Designing a minibinder for a Knr4/Smi1-like domain

A protein surface that mixes greasy side chains with acidic groups and exposed backbone poses two problems at once. A binder has to cover the nonpolar parts, yet any polar group it takes out of water needs a new partner. The target here, a Knr4/Smi1-like domain-containing protein from Bacteroidota, presented such a surface. Nothing was measured in the laboratory; all structures and outcomes were computed predictions.

Target sequence: MTNNFKNKVDSYLSSEIGKLFIRYKNDAKDIDYTEKELGITIDDALKYVLLTYGGAYIGVDLSPCSKDPNNKNQETILDYTKSIRDYYKETNVCHSIQSGYVISIEGNGDIIFIDSENKVKIFYHDTNEEELLAKNFESFIIDSISIV

The starting design, a three-helix minibinder of 66 residues: MSRAEEERRRIREDARRLTEEVREPLGGRVTEEEVALLLKASYARPFDDYESRKERILELLKKIKR

Backbone model:
Amino acid sequence: MTNNFKNKVDSYLSSEIGKLFIRYKNDAKDIDYTEKELGITIDDALKYVLLTYGGAYIGVDLSPCSKDPNNKNQETILDYTKSIRDYYKETNVCHSIQSGYVISIEGNGDIIFIDSENKVKIFYHDTNEEELLAKNFESFIIDSISIV
Amino acid sequence: MSRAEEERRRIREDARRLTEEVREPLGGRVTEEEVALLLKASYARPFDDYESRKERILELLKKIKR
Repeated sequence: MTNNFKNKVDSYLSSEIGKLFIRYKNDAKDIDYTEKELGITIDDALKYVLLTYGGAYIGVDLSPCSKDPNNKNQETILDYTKSIRDYYKETNVCHSIQSGYVISIEGNGDIIFIDSENKVKIFYHDTNEEELLAKNFESFIIDSISIV
Repeated sequence: MSRAEEERRRIREDARRLTEEVREPLGGRVTEEEVALLLKASYARPFDDYESRKERILELLKKIKR
């Protein structure tokens, strides 16, 4: 994780408006469990955000690894990745998700995920197309919080 | 233009418009960047219309900018 990323995210979430986007801090054991269950290594910058700010809104609505005790029906990265891998395996699309992991679900059902090469992609559920959003998670978030 | 680029363009256009509409109620204490931030967050609810988003954003900004 670069200092540029850390500084930008910390500044964003410490601002008057950004504080509203902080969520339940995740537990490291839930992150480790997610890695083991999915056979993945979660990006270090994503781990920082999850441990410090939870599944925060930082230009994208991040899925957590730990459920908020006040929202036990909450879906996690593990929950979403398992269900989405199963669904798209059956429908034979979005092959990159089989070795990747979901980091956000858009309100319309499109998924944002990280593939096995640490690239951030979106899968459009209506056209069954993948689009590259960023070369890595840090670039994705820096771009997402820099609206203009 | 990709869907992601089109969304970013739409957000910028809506934020510019909305900023001008909420300037007077906020006494000029609003930036396009602040509006764009709240507007982008509001798109987690894709069925809200522009006027509903505007009202919610204006009320939040009034509270913050007291």

This design could not be placed on the target with confidence. It served as the first template, meaning the best design so far, from which each candidate was made.

The first candidate carried S2H, and its predicted effect was neutral. Neither serine nor histidine in this loop position at the binder's N terminus gave a reliable pose, so there were no contacts to compare. Ser2 stayed.

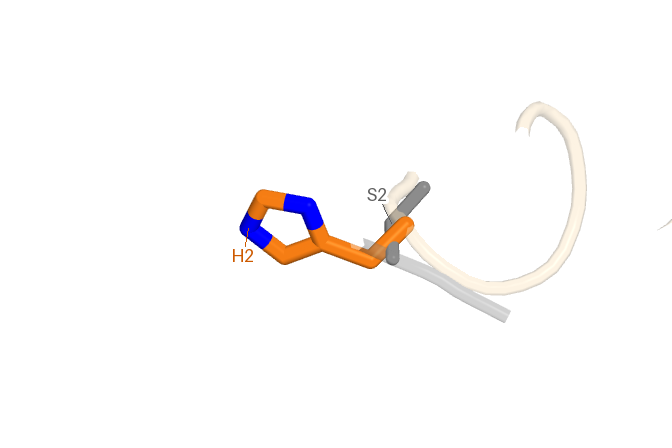
S2H, with the old binder laid onto the new pose, the old side chain in gray and the new in orange; target residues, blue in other close-ups, are too distant to appear. Here and below, any dashes link polar atoms that lie close in one sampled model; the description keeps to bonds found in a majority of the models.

K40R, in helix 2, came out about level by the score. Arg40 lay against the target's Tyr57, Gly59 and Ser144 and hydrogen-bonded to the backbone of the last two. Arginine has several hydrogen-bond donors to offer exposed carbonyls, but these plausible contacts brought no advantage, and the change was dropped.

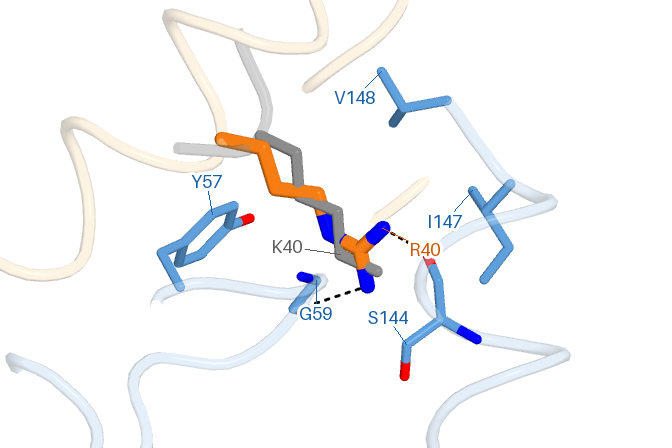
K40R beside target Tyr57, Gly59, Ser144, Ile147 and Val148.

A4F/A36L enlarged an alanine in each of the first two helices and left predicted binding about the same. Phe4 rested on the target's Ile122, Leu133 and Phe140, with its backbone hydrogen-bonded to Tyr124, while Leu36 met target Ile147. These nonpolar matches were not enough to displace the template.

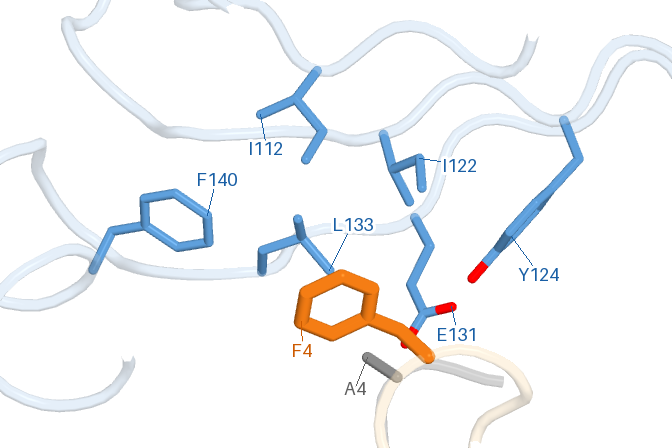
A4F among target Ile122, Tyr124, Leu133 and Phe140.

R3Y/K40L, in helices 1 and 2, was predicted to impair binding. It traded two positive charges for more hydrophobic side chains, which may have been a poor exchange against an acidic surface. The pose remained uncertain, however, so no contacts supported that reading. Both changes were discarded.

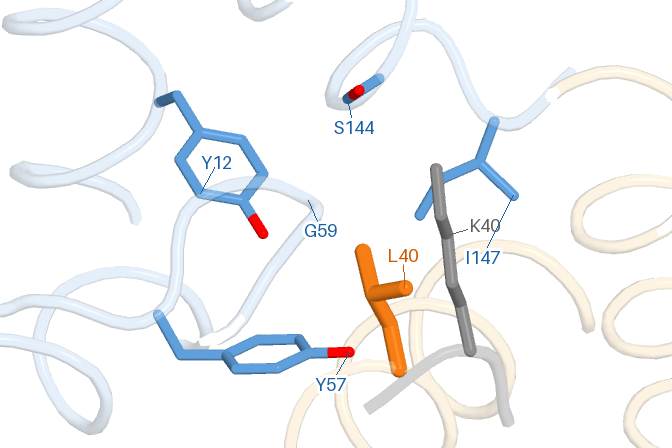
K40L with target Tyr12, Tyr57, Gly59, Ser144 and Ile147.

For E34V/L60I, in helices 2 and 3, the predicted effect was negative. Both new residues branch at the beta carbon, which helices tend to disfavor, but without a dependable pose the cause stayed open. The starting design remained the template.

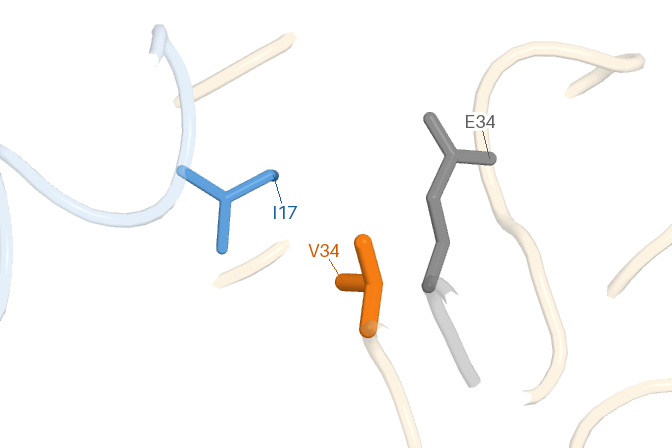
E34V near target Ile17.

L37Q/K40Q placed two glutamines on one face of helix 2 and was predicted to stabilize the complex. Where the template had lacked a settled pose, Gln37 now hydrogen-bonded to the backbone of target Tyr12 and lay against Tyr12, Ile17 and Phe21. Gln40 hydrogen-bonded to the target's Tyr12 and Ser144 backbone and touched Ile147. A neutral amide can both donate and accept hydrogen bonds, which probably suited this partly polar surface. The pair, whose contributions could not be separated, entered the template.

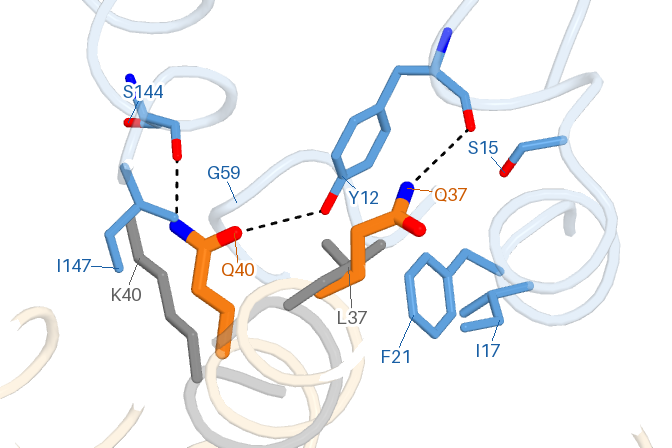
L37Q/K40Q with target Tyr12, Ile17, Phe21, Ser144 and Ile147.

With A4Y/A44S, the candidate was expected to be a stronger binder, and it became the template. Ala4 had offered only backbone hydrogen bonds, to target Tyr124 and Glu131. Tyr4 kept the first and laid its ring on target Leu133 and Phe140. At the end of helix 2, Ser44 gave up alanine's packing against target Tyr57 and just grazed Asp61, while the binder's Lys65 lost a salt bridge to target Glu16. Burial of the ring may have outweighed these losses, although neither change was tested alone and Phe4 had brought no gain in an earlier background.

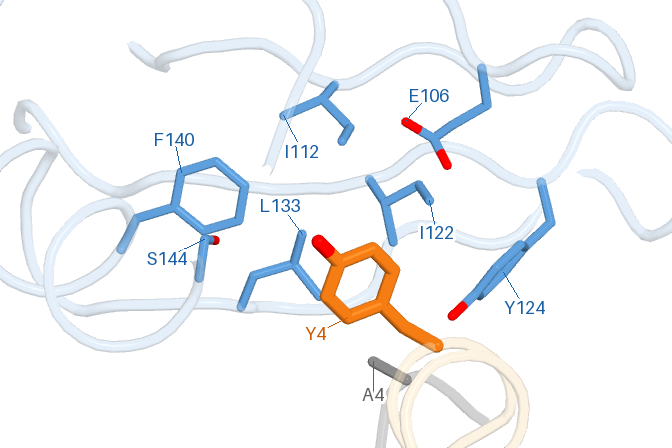
A4Y among target Ile112, Ile122, Tyr124, Leu133 and Phe140.

P46G, in the loop after helix 2, was inferior by the score. Pro46 had rested on target Gly107, which glycine scarcely reached. The binder's Gln40 lost contact with target Gly59, and its Arg45 approached the like-charged target Arg23. New packing of Ser44 on target Tyr57 and Phe47 on target Asn108 did not compensate. The loop may have needed the stiffness of proline, which was retained.

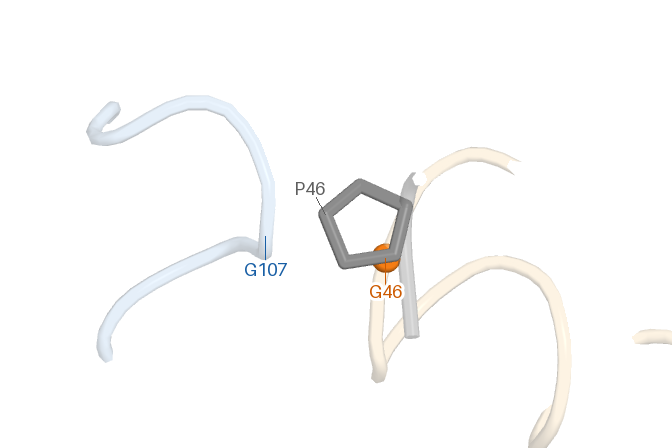
P46G next to target Gly107.

D14E/D48K/L60Q was predicted to improve binding, and all three changes were carried forward. Positions 14, in helix 1, and 48, in the loop, had no lasting contact with the target before or after. In helix 3, Leu60 had packed against target Leu20, whereas Gln60 only brushed it. The binder's Arg8 moved its hydrogen bond from the backbone of target Asp143 to that of Gly59, while Gln37 lost its packing on target Phe21 and Gln40 its backbone hydrogen bond to target Tyr57. These contacts did not readily explain the gain.

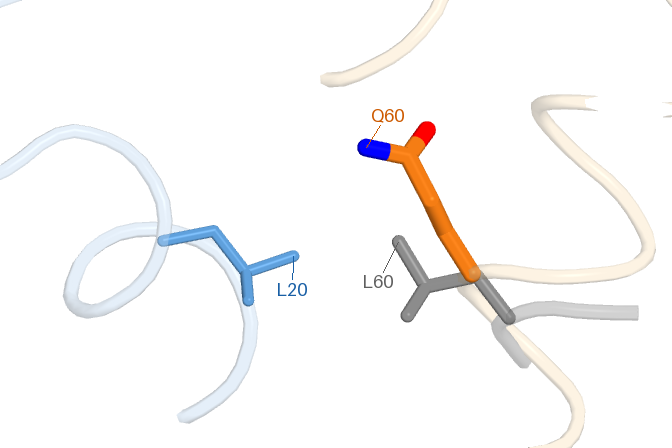
L60Q next to target Leu20.

E5A/S44A/P46G had a negative predicted effect. Position 5, in helix 1, stayed out of the interface. Ala44 exchanged serine's contact with target Asp61 for packing on Tyr57 and a backbone-to-backbone hydrogen bond with Gly107, and the binder's Glu33 reached target Ile147. Gly46 skimmed target Gly107, where proline in this template had made no persistent contact. Since P46G had also been unfavorable alone, a looser loop was a plausible cause. The template was kept.

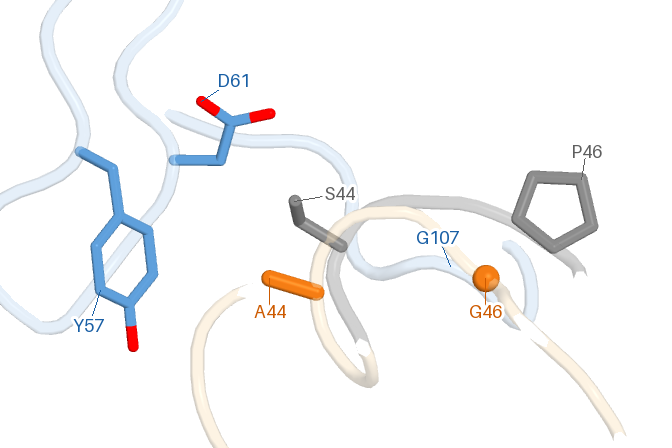
S44A/P46G with target Tyr57, Asp61 and Gly107.

The single loop change F47I was superior by the score and was adopted. Neither phenylalanine nor isoleucine engaged the target consistently. Elsewhere, Gln40 gained a hydrogen bond to target Tyr57, and the backbone of the binder's Tyr43 bonded to that of target Gly107. The effect therefore seemed indirect, with the smaller, branched residue perhaps letting the end of helix 2 sit more favorably.

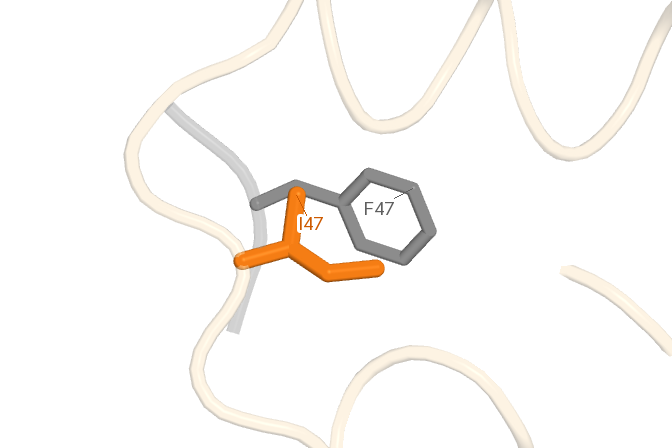
F47I, with no target residue near enough to draw.

E20P/R45K was predicted to stabilize the complex and gave the next template. Position 20, in helix 1, stayed clear of the target. In the loop, Arg45 had hardly touched target Gly107, whereas Lys45 formed a salt bridge with target Asp61. The Tyr4 backbone also regained its hydrogen bond to target Glu131. The new charge pair was the most visible explanation, but proline could have contributed by altering the shape of helix 1.

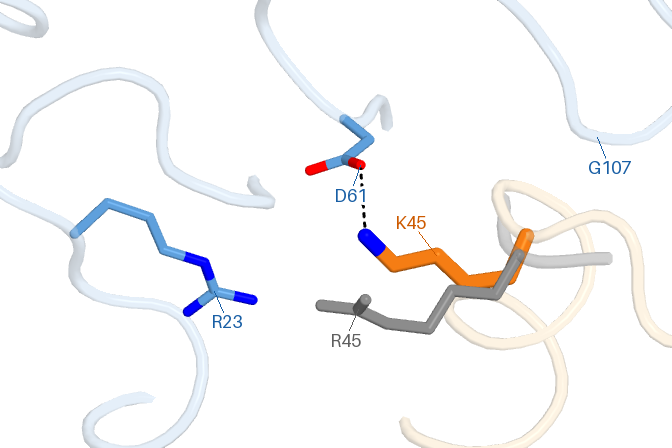
R45K with target Arg23, Asp61 and Gly107.

G27Q/I64V was expected to be a weaker binder and was set aside. Position 27, in the loop between helices 1 and 2, lay outside the interface. In helix 3, Ile64 had covered target Glu16, Ile17 and Leu20, and the shorter valine missed Ile17. The binder's Arg3 gained a salt bridge with target Asp110, but Lys45 neared the positive target Arg23, and Tyr4 lost its backbone bond to target Glu131. Either change could have been responsible.

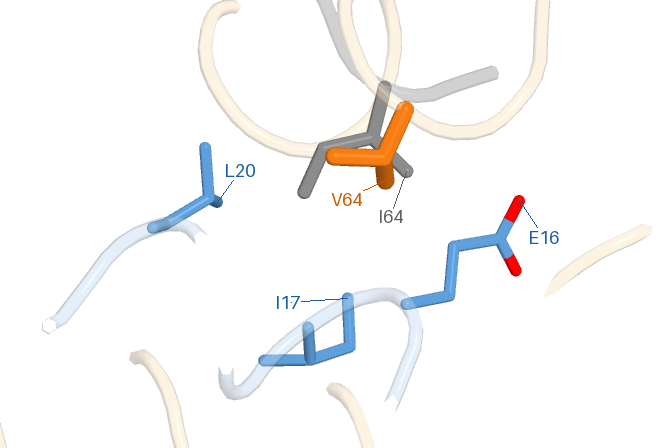
I64V against target Glu16, Ile17 and Leu20.

G27Q on its own was predicted to impair binding, so Gly27 stayed. Although neither residue held on to the target, hydrogen bonds disappeared between the binder's Tyr4, Gln40 and Tyr43 and the target's Glu131, Tyr57 and Gly107, respectively. Extra packing on target Ile112, Phe21 and Leu20 did not make up for this. Glycine allows backbone angles that other residues resist, and this turn may have used them to align the two helices.

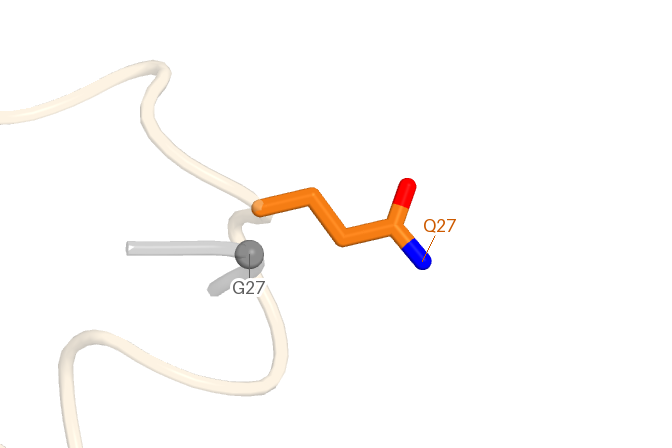
G27Q, with no target residue within drawing distance.

A41S, in helix 2, was predicted to destabilize the complex severely and was rejected. Ala41 had nestled against target Phe21 and Tyr57, with a backbone hydrogen bond to Tyr57. With serine the pose shifted, leaving this residue in only glancing contact with target Asp61 and Gly107. Hydrogen bonds from Tyr4 to target Glu131 and from Arg8 to target Gly59 were lost. Arg8 paired with target Glu106 instead, and one repulsion replaced another as the binder's Glu34 left target Glu16 and its Glu7 approached target Asp110. The snug aromatic site probably could not accommodate even one added hydroxyl.

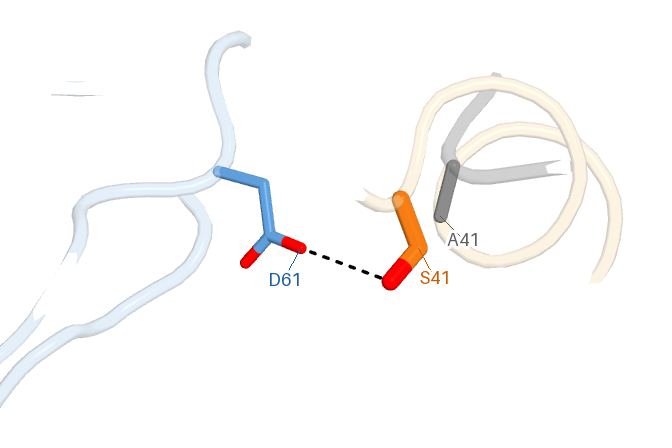
A41S near target Asp61, with the old binder laid onto the new pose.

R23K/A36L/Q40S was far inferior by the score and was not kept. The binder's position 23, in helix 1, made no regular contact with either side chain, and Leu36 added only a light touch on target Ile147. Gln40 had hydrogen-bonded to target Tyr57 through its side chain, whereas Ser40 did so through its backbone. The Tyr43 bond to target Gly107 and the Lys45 salt bridge to target Asp61 both vanished, though Arg3 gained contact with target Asp110 and Gln37 with target Phe21. Serine's short reach was the likeliest cause, but Q40S was not isolated.

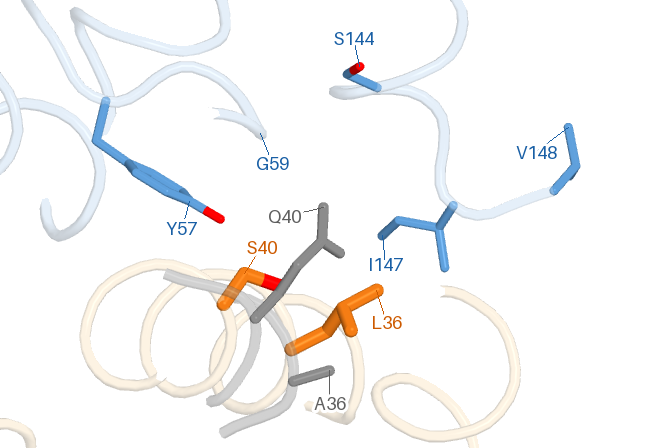
A36L/Q40S with target Tyr57, Gly59, Ser144, Ile147 and Val148.

A36L/I64V made no clear difference to predicted binding, and the template stood. Leu36 again just reached target Ile147, and Val64 kept isoleucine's contacts with target Glu16, Ile17 and Leu20. This suggested that neither change had been the main liability in earlier candidates. Gln40 lost its hydrogen bond to target Tyr57 at no evident cost, so that bond alone was unlikely to explain the preceding large drop.

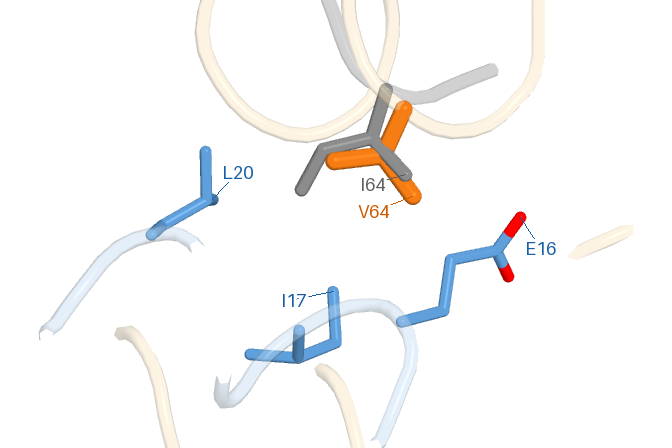
I64V beside target Glu16, Ile17 and Leu20.

The best design overall was thus the template reached with E20P/R45K. It carried A4Y/D14E/E20P/L37Q/K40Q/A44S/R45K/F47I/D48K/L60Q, was far superior to the start by the score, and had a confidently predicted interface.

Final sequence: MSRYEEERRRIREEARRLTPEVREPLGGRVTEEEVAQLLQASYSKPIKDYESRKERILEQLKKIKR

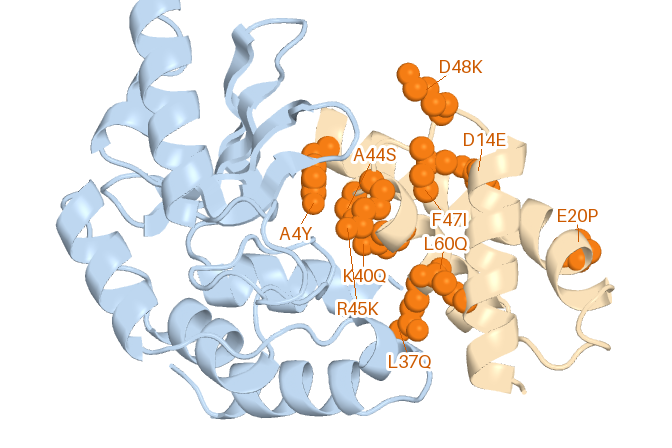
The final complex, with the target in pale blue, the binder in pale orange and the side chains that differ from the start as orange spheres.

Taken together, the predictions favored a binder that matched each nonpolar patch and supplied polar partners around it. Near the N terminus, this meant an aromatic Tyr4 on target Ile122, Leu133 and Phe140. Around it, Ser2 hydrogen-bonded to target Glu131, Arg3 paired with target Asp126, and Arg8 reached the backbone of target Gly59. Helix 2 carried the center of the interface, with Gln37 and Leu38 over target Ile17, a small, nonpolar Ala41 against target Phe21 and Tyr57, a long, neutral amide at position 40, and the Tyr43 backbone bonded to target Gly107. An aliphatic residue at position 64 covered target Ile17 and Leu20, while Lys45 and Lys65 answered the charges of target Asp61 and Glu16.

The predictions most strongly disfavored a hydroxyl at position 41 and the combination that shortened Gln40 to serine. They also favored keeping Gly27, Pro46 and Ile47 in the binder's loops, probably because these residues, despite little direct contact, held the helices where the target could meet them.